# Varying a minibinder against a DUF3847 domain-containing protein

The target is a DUF3847 domain-containing protein from Bacillota.

Target sequence: MDYKPNPELERLKAEKEKNEKEIEQLDHKITRLENRQKYYEDGERKRRTHRLCTIAGTLESIAPEIKELDITEVMELLEYIFHRDDIQQVLHRMKKTHDFRNHRAKEG

Starting binder sequence: SREIEETYQGVKRVAQKGLASAEKLKKLVKQARGNPQAVAAILEVAFGVLAFLAILAHQLSKMEARGDLSPAAKRFHAELKRKIARYAAWFRSQ

Backbone model:
């Protein structure tokens, strides 16, 4: 490079290099935020998965023949059961009781 | 959150410094016209500045994809991308 340094250009070049170093720190912060969110989402997925497995395990315990059905057959069974009015009424009462107990617990 | 806002403000601050540098480099190119070696040296620094501005725009894209940008920050991100494109076109034409 034959060009002799213009003082303003050298100052701008030095500023660019400082900014490039600062960008590395910002990239670390952004990566840390991404990793923290992924960890949180994974935790939520694990809790949901555990709940679903508990529900499925309970279902298989009370109705063991379900283990022999494929997923489509189980879905059809559950739709039949939970479309019944008597079942919906029980579920509704359970939801109301749950809400009442949790409201009283929060007040107490 | 506070950490997200601080990170955005850090990215914005460095981006604004880079945009100011790009404007100063544009003035230096205009002053150095007629000296091809001077113009080449200035353009080398200018494209380095544009490269790091592109990195900052990418960082904002990652934050936006996660929903971490306020409406004001989204507007800044869009404006930053437009200015990068305009400066890049201008410097390439020199």
């Amino acid at each position: 490079m034959d060009y002799k340094p213009n003082p303003e250009l050298e100052r701008l070049k030095a500023e660019k290099e400082k900014n490039e170093k600062e960008i590395e720190q910002l990239d670390h912060k952004i990566t840390r935020l991404e990793n923290r969110q992924k960890y949180y989402e994974d935790g939520e997925r694990k809790r949901r998965t555990h709940r679903l497995c508990t529900i499925a395990g309970t279902l298989e315990s009370i109705a063991p023949e379900i283990k022999e059905l494929d997923i489509t057959e189980v879905m059809e069974l559950l739709e039949y059961i939970f479309h019944r009015d008597d079942i919906q009424q029980v579920l509704h009462r359970m939801k109301k009781t749950h809400d009442f107990r949790n409201h009283r617990a929060k007040e107490g | 959150s506070r950490e997200i806002e601080e990170t955005y403000q850090g990215v914005k601050r460095v981006a604004q410094k880079g945009l100011a540098s790009a404007e100063k480099l544009k003035k230096l190119v205009k002053q150095a016209r007629g000296n091809p070696q001077a113009v080449a040296a200035i353009l080398e620094v200018a494209f380095g500045v544009l490269a790091f501005l592109a990195i900052l725009a990418h960082q904002l894209s990652k934050m936006e994809a996660r929903g971490d940008l306020s409406p004001a920050a989204k507007r800044f991100h869009a404006e930053l991308k437009r200015k990068i494109a305009r400066y890049a076109a201008w410097f390439r034409s020199q």

Every structure and binding outcome here comes from prediction, not measurement.

## Glutamate 3 to aspartate, glycine 10 to tyrosine, serine 21 to threonine, alanine 41 to leucine

The first mutant changes glutamate 3 to aspartate, glycine 10 to tyrosine, serine 21 to threonine and alanine 41 to leucine, and computed binding goes down sharply. Originally, binder Glu3 forms a salt bridge with target Arg36, binder Ala41 rests on target Tyr3, and the other two positions only graze the target. The mutant cannot be placed reliably. Tyrosine may crowd target Leu26, but no single mutation can be blamed.

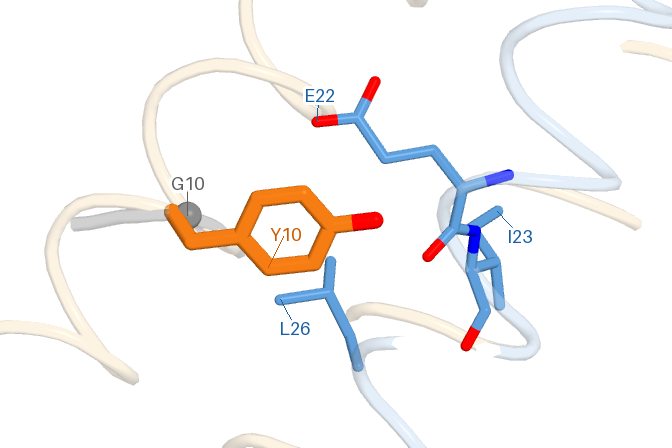
Glycine 10 to tyrosine, overlaid on the earlier pose, with the old residue gray, the new one orange and target Glu22, Ile23 and Leu26 blue. In every panel, a dashed line is a polar contact in that particular model; the text counts only contacts that most of the models share.

## Leucine 25 to valine

Mutating leucine 25 to valine gives a design that ranks lower than the start. Leu25, in the binder's first helix, lies against target Leu12, whereas valine meets the distant target Ile30 in a different pose. The longer leucine may help hold the binder in register.

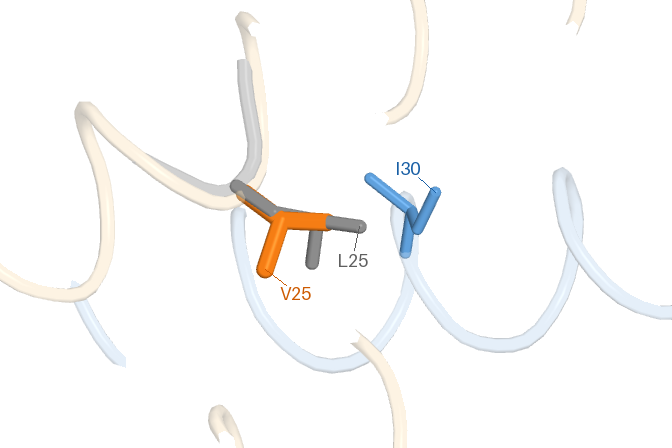
Leucine 25 to valine beside target Ile30, with the old binder overlaid on the new pose.

## Glutamine 59 to methionine

Changing glutamine 59 to methionine is predicted to improve binding. Gln59, in the binder's second helix, hydrogen-bonds to the backbone of target Ile23 and touches target Ile30. Methionine gives up that bond but lies across target Ile23, Leu26, Asp27 and Ile30. Its flexible, nonpolar chain probably suits this largely hydrophobic patch. This mutant becomes the best design so far.

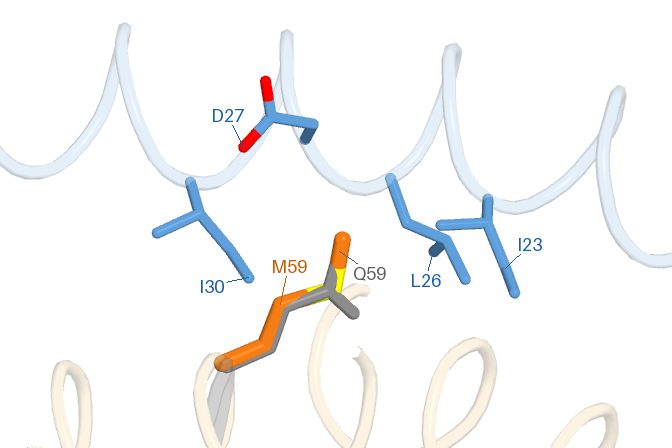
Glutamine 59 to methionine, with target Ile23, Leu26, Asp27 and Ile30.

## Methionine 59 to arginine

Predicted affinity decreases steeply on mutating methionine 59 to arginine. Arginine forms a salt bridge with target Asp27 and still touches Ile30, but leaves Ile23 and Leu26. Binder Val11 and Met63 also lose their respective contacts with target Leu26 and Ile30. The new charge pair apparently cannot repay the lost hydrophobic packing, and methionine stays.

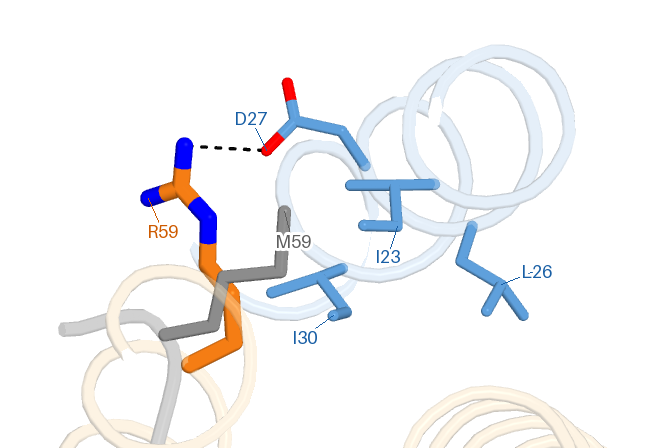
Methionine 59 to arginine, with target Ile23, Leu26, Asp27 and Ile30.

## Valine 11 to tyrosine

The valine 11 to tyrosine mutant ranks far lower than the best design so far. Binder Val11 sits against target Leu26, while tyrosine yields no dependable pose. The site may be too tight for a large ring with a polar tip.

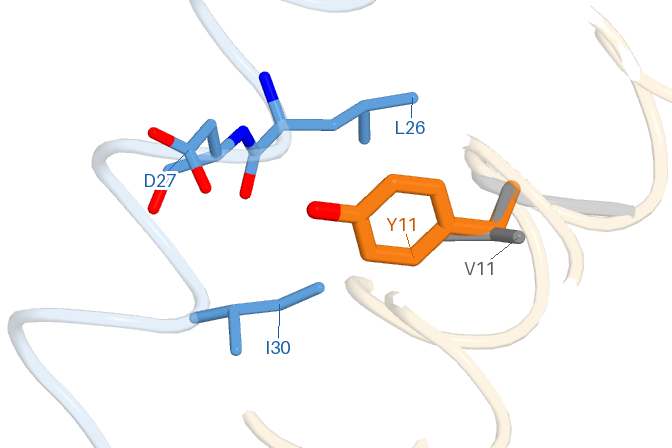
Valine 11 to tyrosine, overlaid on the earlier pose, with target Leu26, Asp27 and Ile30.

## Lysine 62 to arginine

Computed binding goes up on changing lysine 62 to arginine. In the binder's second helix, lysine pairs with target Glu34. Arginine keeps that salt bridge, adds another to target Asp27, hydrogen-bonds to Thr31 and leans on Ile30. Its broad guanidinium group can engage several polar partners at once, which likely explains the gain. Nearby, binder Arg66 acquires a hydrogen bond to target Gln37. Arg62 is carried forward with Met59.

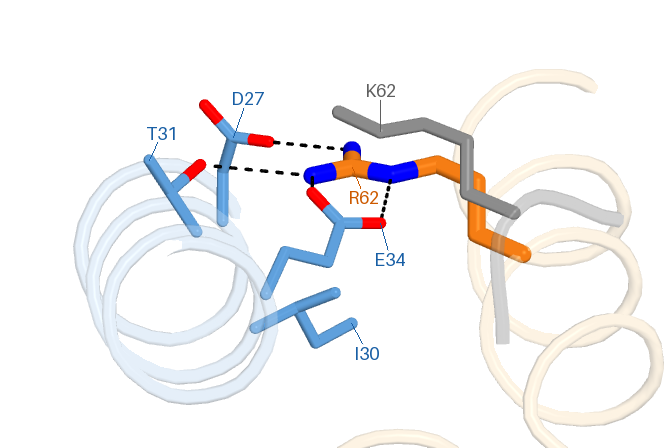
Lysine 62 to arginine, with target Asp27, Ile30, Thr31 and Glu34.

## Methionine 59 to valine

Changing methionine 59 to valine is predicted to impair binding severely. Methionine spans the target patch from Ile23 to Ile30, but the valine mutant has no trustworthy placement. Short and branched near the backbone, valine may lack the reach, and it is also less favorable in a helix.

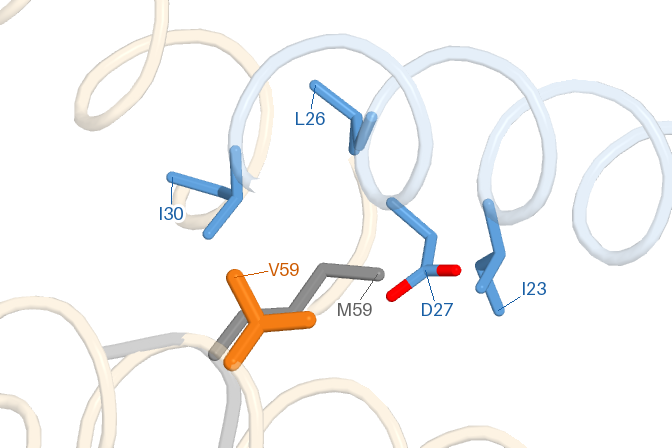
Methionine 59 to valine, with target Ile23, Leu26, Asp27 and Ile30.

## Valine 14 to glutamine, phenylalanine 52 to aspartate, methionine 59 to glutamine, aspartate 68 to tryptophan

This mutant combines valine 14 to glutamine, phenylalanine 52 to aspartate, methionine 59 to glutamine and aspartate 68 to tryptophan, and predicted affinity increases. Asp68, in a binder loop, has no lasting partner, whereas tryptophan covers target Leu33, Glu34 and Gln37 and hydrogen-bonds to the last. Binder Arg66 gains a salt bridge to target Glu41, and binder Ile55 reaches target Ile23.

Binder Gln14 trades target Asn19 and Ile23 for Leu26 while keeping Glu22, and binder Gln59 recovers its backbone hydrogen bond. Binder Asp52 loses the ring's contacts with target Lys16 and Asn19 and sits near the like-charged Glu20. Tryptophan plausibly offsets costs elsewhere, but no mutant isolates its effect. All four mutations pass into the best design so far.

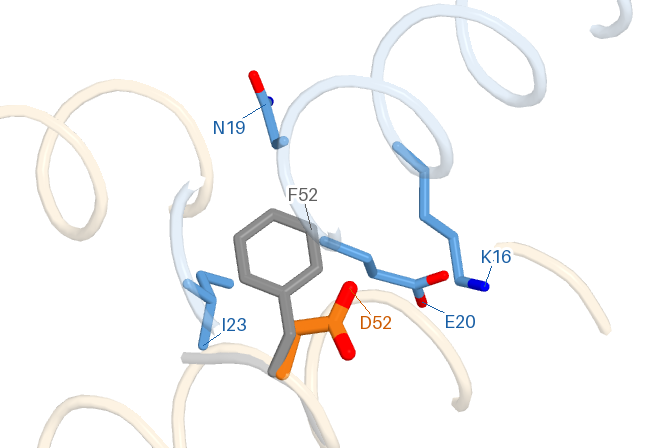
Phenylalanine 52 to aspartate, with target Lys16, Asn19, Glu20 and Ile23.

## Aspartate 52 to proline

Predicted binding is reduced by mutating aspartate 52 to proline. Proline removes the negative charge beside target Glu20 but loses contact with target Ile23, and binder Leu28 parts from target Glu8. Lacking a backbone amide hydrogen, proline may also distort the binder's second helix.

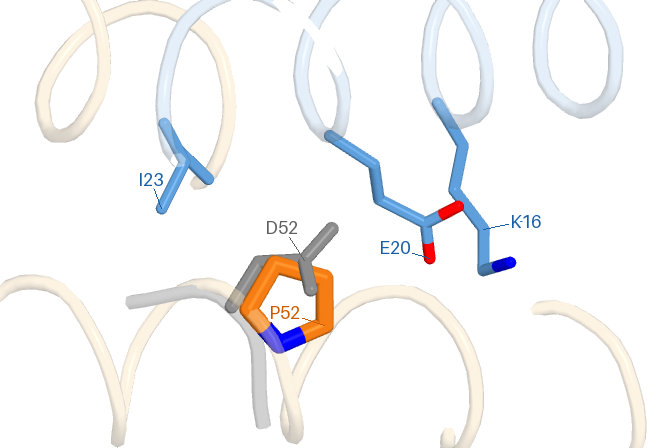
Aspartate 52 to proline, with target Lys16, Glu20 and Ile23.

## Glutamine 14 to leucine, lysine 24 to serine, glutamine 37 to glutamate, glutamine 59 to leucine

Together, glutamine 14 to leucine, lysine 24 to serine, glutamine 37 to glutamate and glutamine 59 to leucine leave predicted binding essentially unchanged. Binder Leu14 contacts target Asn19, Glu22 and Ile23, much like the original valine, and binder Ser24 still meets target Leu12. Binder Glu37 lets go of target Tyr3, while binder Leu59 exchanges the backbone hydrogen bond for contact with target Asp27. These effects may be small or may cancel, and the mutations are not kept.

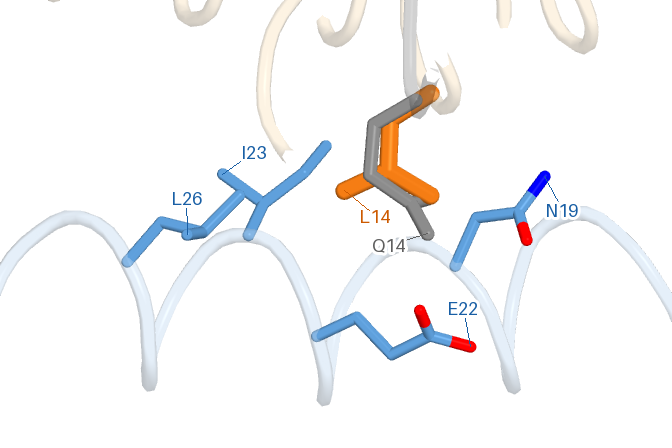
Glutamine 14 to leucine, with target Asn19, Glu22, Ile23 and Leu26.

## Glutamate 3 to glutamine, glycine 10 to isoleucine, arginine 62 to serine, tryptophan 68 to phenylalanine

A mutant with glutamate 3 to glutamine, glycine 10 to isoleucine, arginine 62 to serine and tryptophan 68 to phenylalanine ranks lower. Serine loses arginine's bonds to target Asp27, Thr31 and Glu34. Phenylalanine keeps tryptophan's packing partners but cannot hydrogen-bond to target Gln37. Binder Gln3 holds target Arg36 by a hydrogen bond instead of a salt bridge, and binder Ile10 adds packing against target Glu22 and Leu26. Losing the arginine network is a likely cause, though the other mutations may contribute.

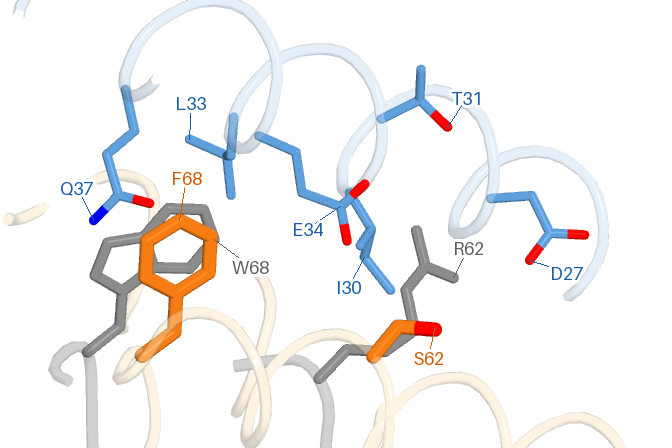
Tryptophan 68 to phenylalanine and arginine 62 to serine, with target Asp27, Ile30, Thr31, Leu33, Glu34 and Gln37.

## Glutamine 14 to threonine, serine 21 to lysine, alanine 41 to valine, arginine 62 to histidine

With glutamine 14 to threonine, serine 21 to lysine, alanine 41 to valine and arginine 62 to histidine, computed binding goes down a long way. Histidine offers only a hydrogen bond to target Glu34 in place of arginine's network. Threonine hydrogen-bonds to target Glu22 but leaves Leu26, and valine loses target Tyr3. Binder Lys21 gains contact with target Leu12, Glu15 and Lys16. Suspicion again falls on position 62, without proof that it acts alone.

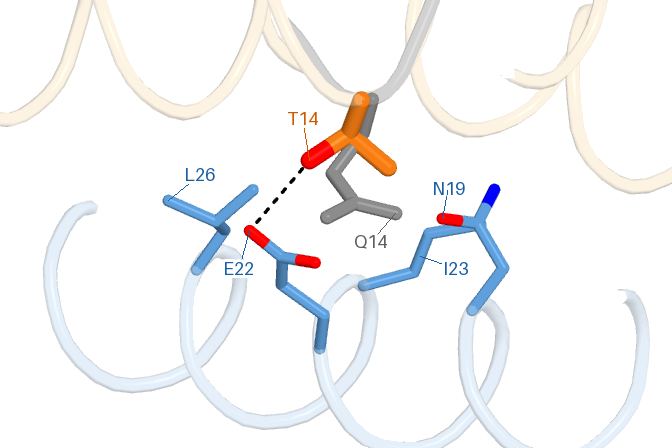
Glutamine 14 to threonine, with target Asn19, Glu22, Ile23 and Leu26.

## Glutamine 37 to phenylalanine

Predicted affinity holds about steady on changing binder glutamine 37 to phenylalanine. From the second helix, glutamine touches Tyr3 in the target's N-terminal loop, while phenylalanine finds no consistent partner. This peripheral contact seems dispensable, and the mutation is not adopted.

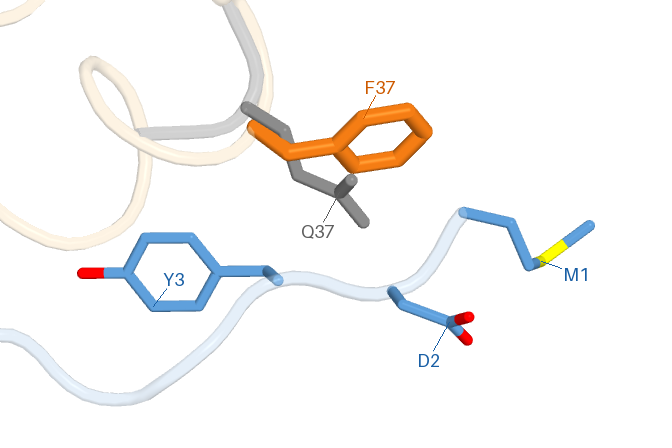
Glutamine 37 to phenylalanine, with target Met1, Asp2 and Tyr3.

## Glutamine 59 to glutamate

The glutamine 59 to glutamate mutant ranks about level with the best design so far. Glutamate loses the hydrogen bond to target Ile23 and approaches the like-charged Asp27, yet lies along target Leu26, Asp27 and Ile30. Given the methionine, arginine and valine results, fit appears to matter more here than charge pairing. Glutamine stays.

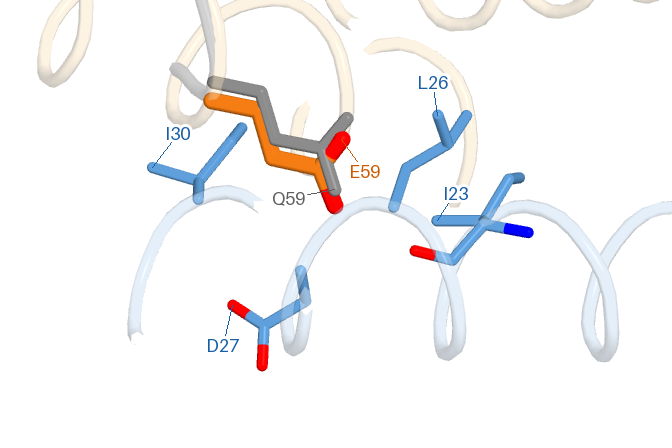
Glutamine 59 to glutamate, with target Ile23, Leu26, Asp27 and Ile30.

## Leucine 28 to phenylalanine

Mutating leucine 28 to phenylalanine hardly moves computed binding. Leucine, in the binder's first helix, touches target Glu8 and Leu9, and the ring additionally reaches target Leu12. Leucine seems to cover enough of this surface already, and it is retained.

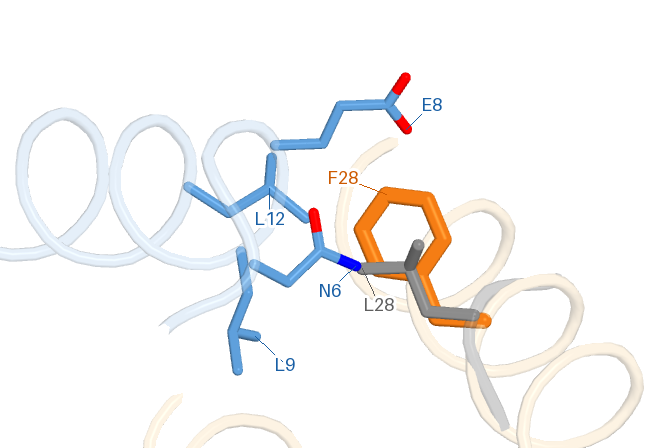
Leucine 28 to phenylalanine, with target Asn6, Glu8, Leu9 and Leu12.

## Glutamate 3 to proline

Predicted binding is about the same after changing glutamate 3 to proline. Glutamate rests on target Leu33 and pairs with Arg36, whereas proline only brushes them. That salt bridge apparently contributes little, and proline is generally easier to accommodate in a helix's first turn than in its middle. Glutamate remains.

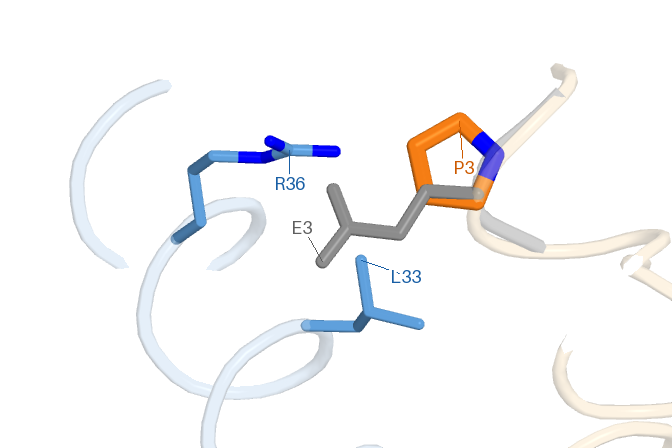
Glutamate 3 to proline, with target Leu33 and Arg36.

## Lysine 24 to tryptophan, isoleucine 42 to tyrosine, valine 45 to aspartate, glutamine 59 to leucine

When lysine 24 to tryptophan, isoleucine 42 to tyrosine, valine 45 to aspartate and glutamine 59 to leucine are combined, predicted affinity decreases. Tryptophan keeps target Leu12 and adds Glu8, tyrosine keeps target Leu9, and leucine meets target Leu26, Asp27 and Ile30. Binder Asp45 stays beside target Lys13 but loses valine's contact with target Leu9. Placing a charge by that hydrophobic residue may be costly, although the bulky rings could share the blame.

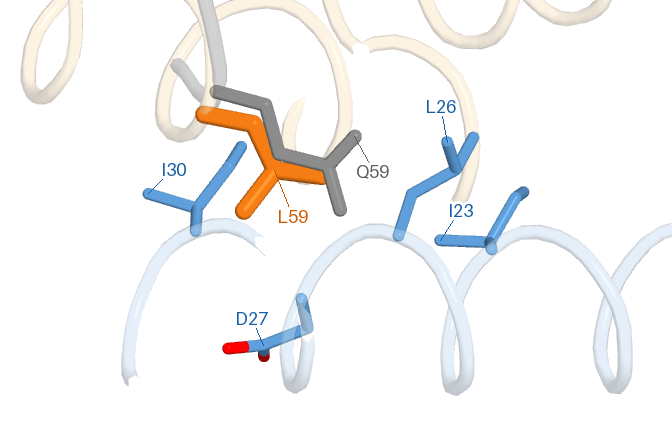
Glutamine 59 to leucine, with target Ile23, Leu26, Asp27 and Ile30.

## Alanine 41 to leucine

On its own, alanine 41 to leucine leaves predicted affinity roughly unchanged and is not kept. Alanine, in the binder's second helix, touches target Tyr3, while leucine merely skims target Leu9. This suggests that the first mutant's steep drop arises from its other mutations, although the background sequence differs.

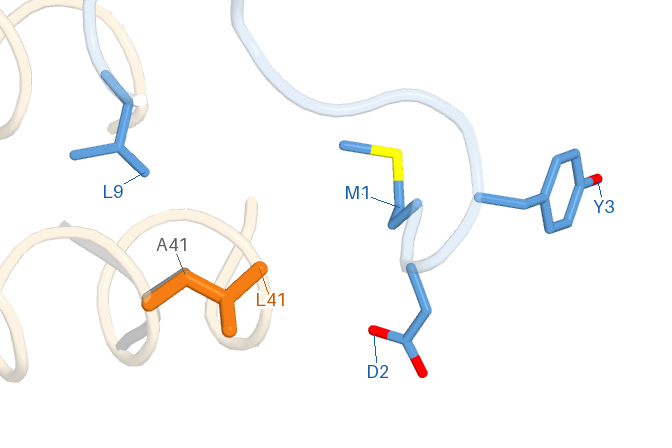
Alanine 41 to leucine, with target Met1, Asp2, Tyr3 and Leu9.

## The resulting design

The best design overall carries valine 14 to glutamine, phenylalanine 52 to aspartate, lysine 62 to arginine and aspartate 68 to tryptophan, with position 59 back at glutamine. It ranks far higher than the start, and its interface is predicted with confidence.

Final binder sequence: SREIEETYQGVKRQAQKGLASAEKLKKLVKQARGNPQAVAAILEVAFGVLADLAILAHQLSRMEARGWLSPAAKRFHAELKRKIARYAAWFRSQ

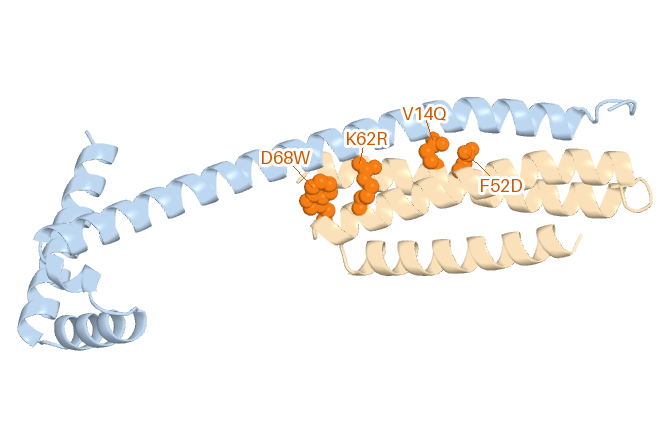
The final complex, with the target pale blue, the binder pale orange and side chains that differ from the start as orange spheres.

## What this target wants from a binder

The predictions favor close packing along the target's hydrophobic stripe of Ile23, Leu26, Ile30 and Leu33, here involving binder Ile4, Thr7, Val11, Ile55, Leu56 and Met63. At binder position 59 they favor a flexible chain of moderate length: methionine leads in direct comparison, and glutamine and glutamate are tolerated.

Beside the stripe, the best-supported preference is arginine at binder position 62, linking target Asp27, Thr31 and Glu34. Binder Trp68 and Arg66 extend the interface toward target Gln37 and Glu41, though Trp68, Gln14 and Asp52 are supported only as a group. At the other end, the models favor keeping nonpolar side chains at binder positions 25, 28 and probably 45, against target Leu9 and Leu12. Binder positions 3, 37 and 41 tolerate the single mutations tried.

The predictions argue against giving the binder tyrosine at 11, valine at 25, proline at 52, or arginine or valine at 59, and probably against shortening the side chain at 62. They favor added salt bridges where the surrounding hydrophobic packing is preserved.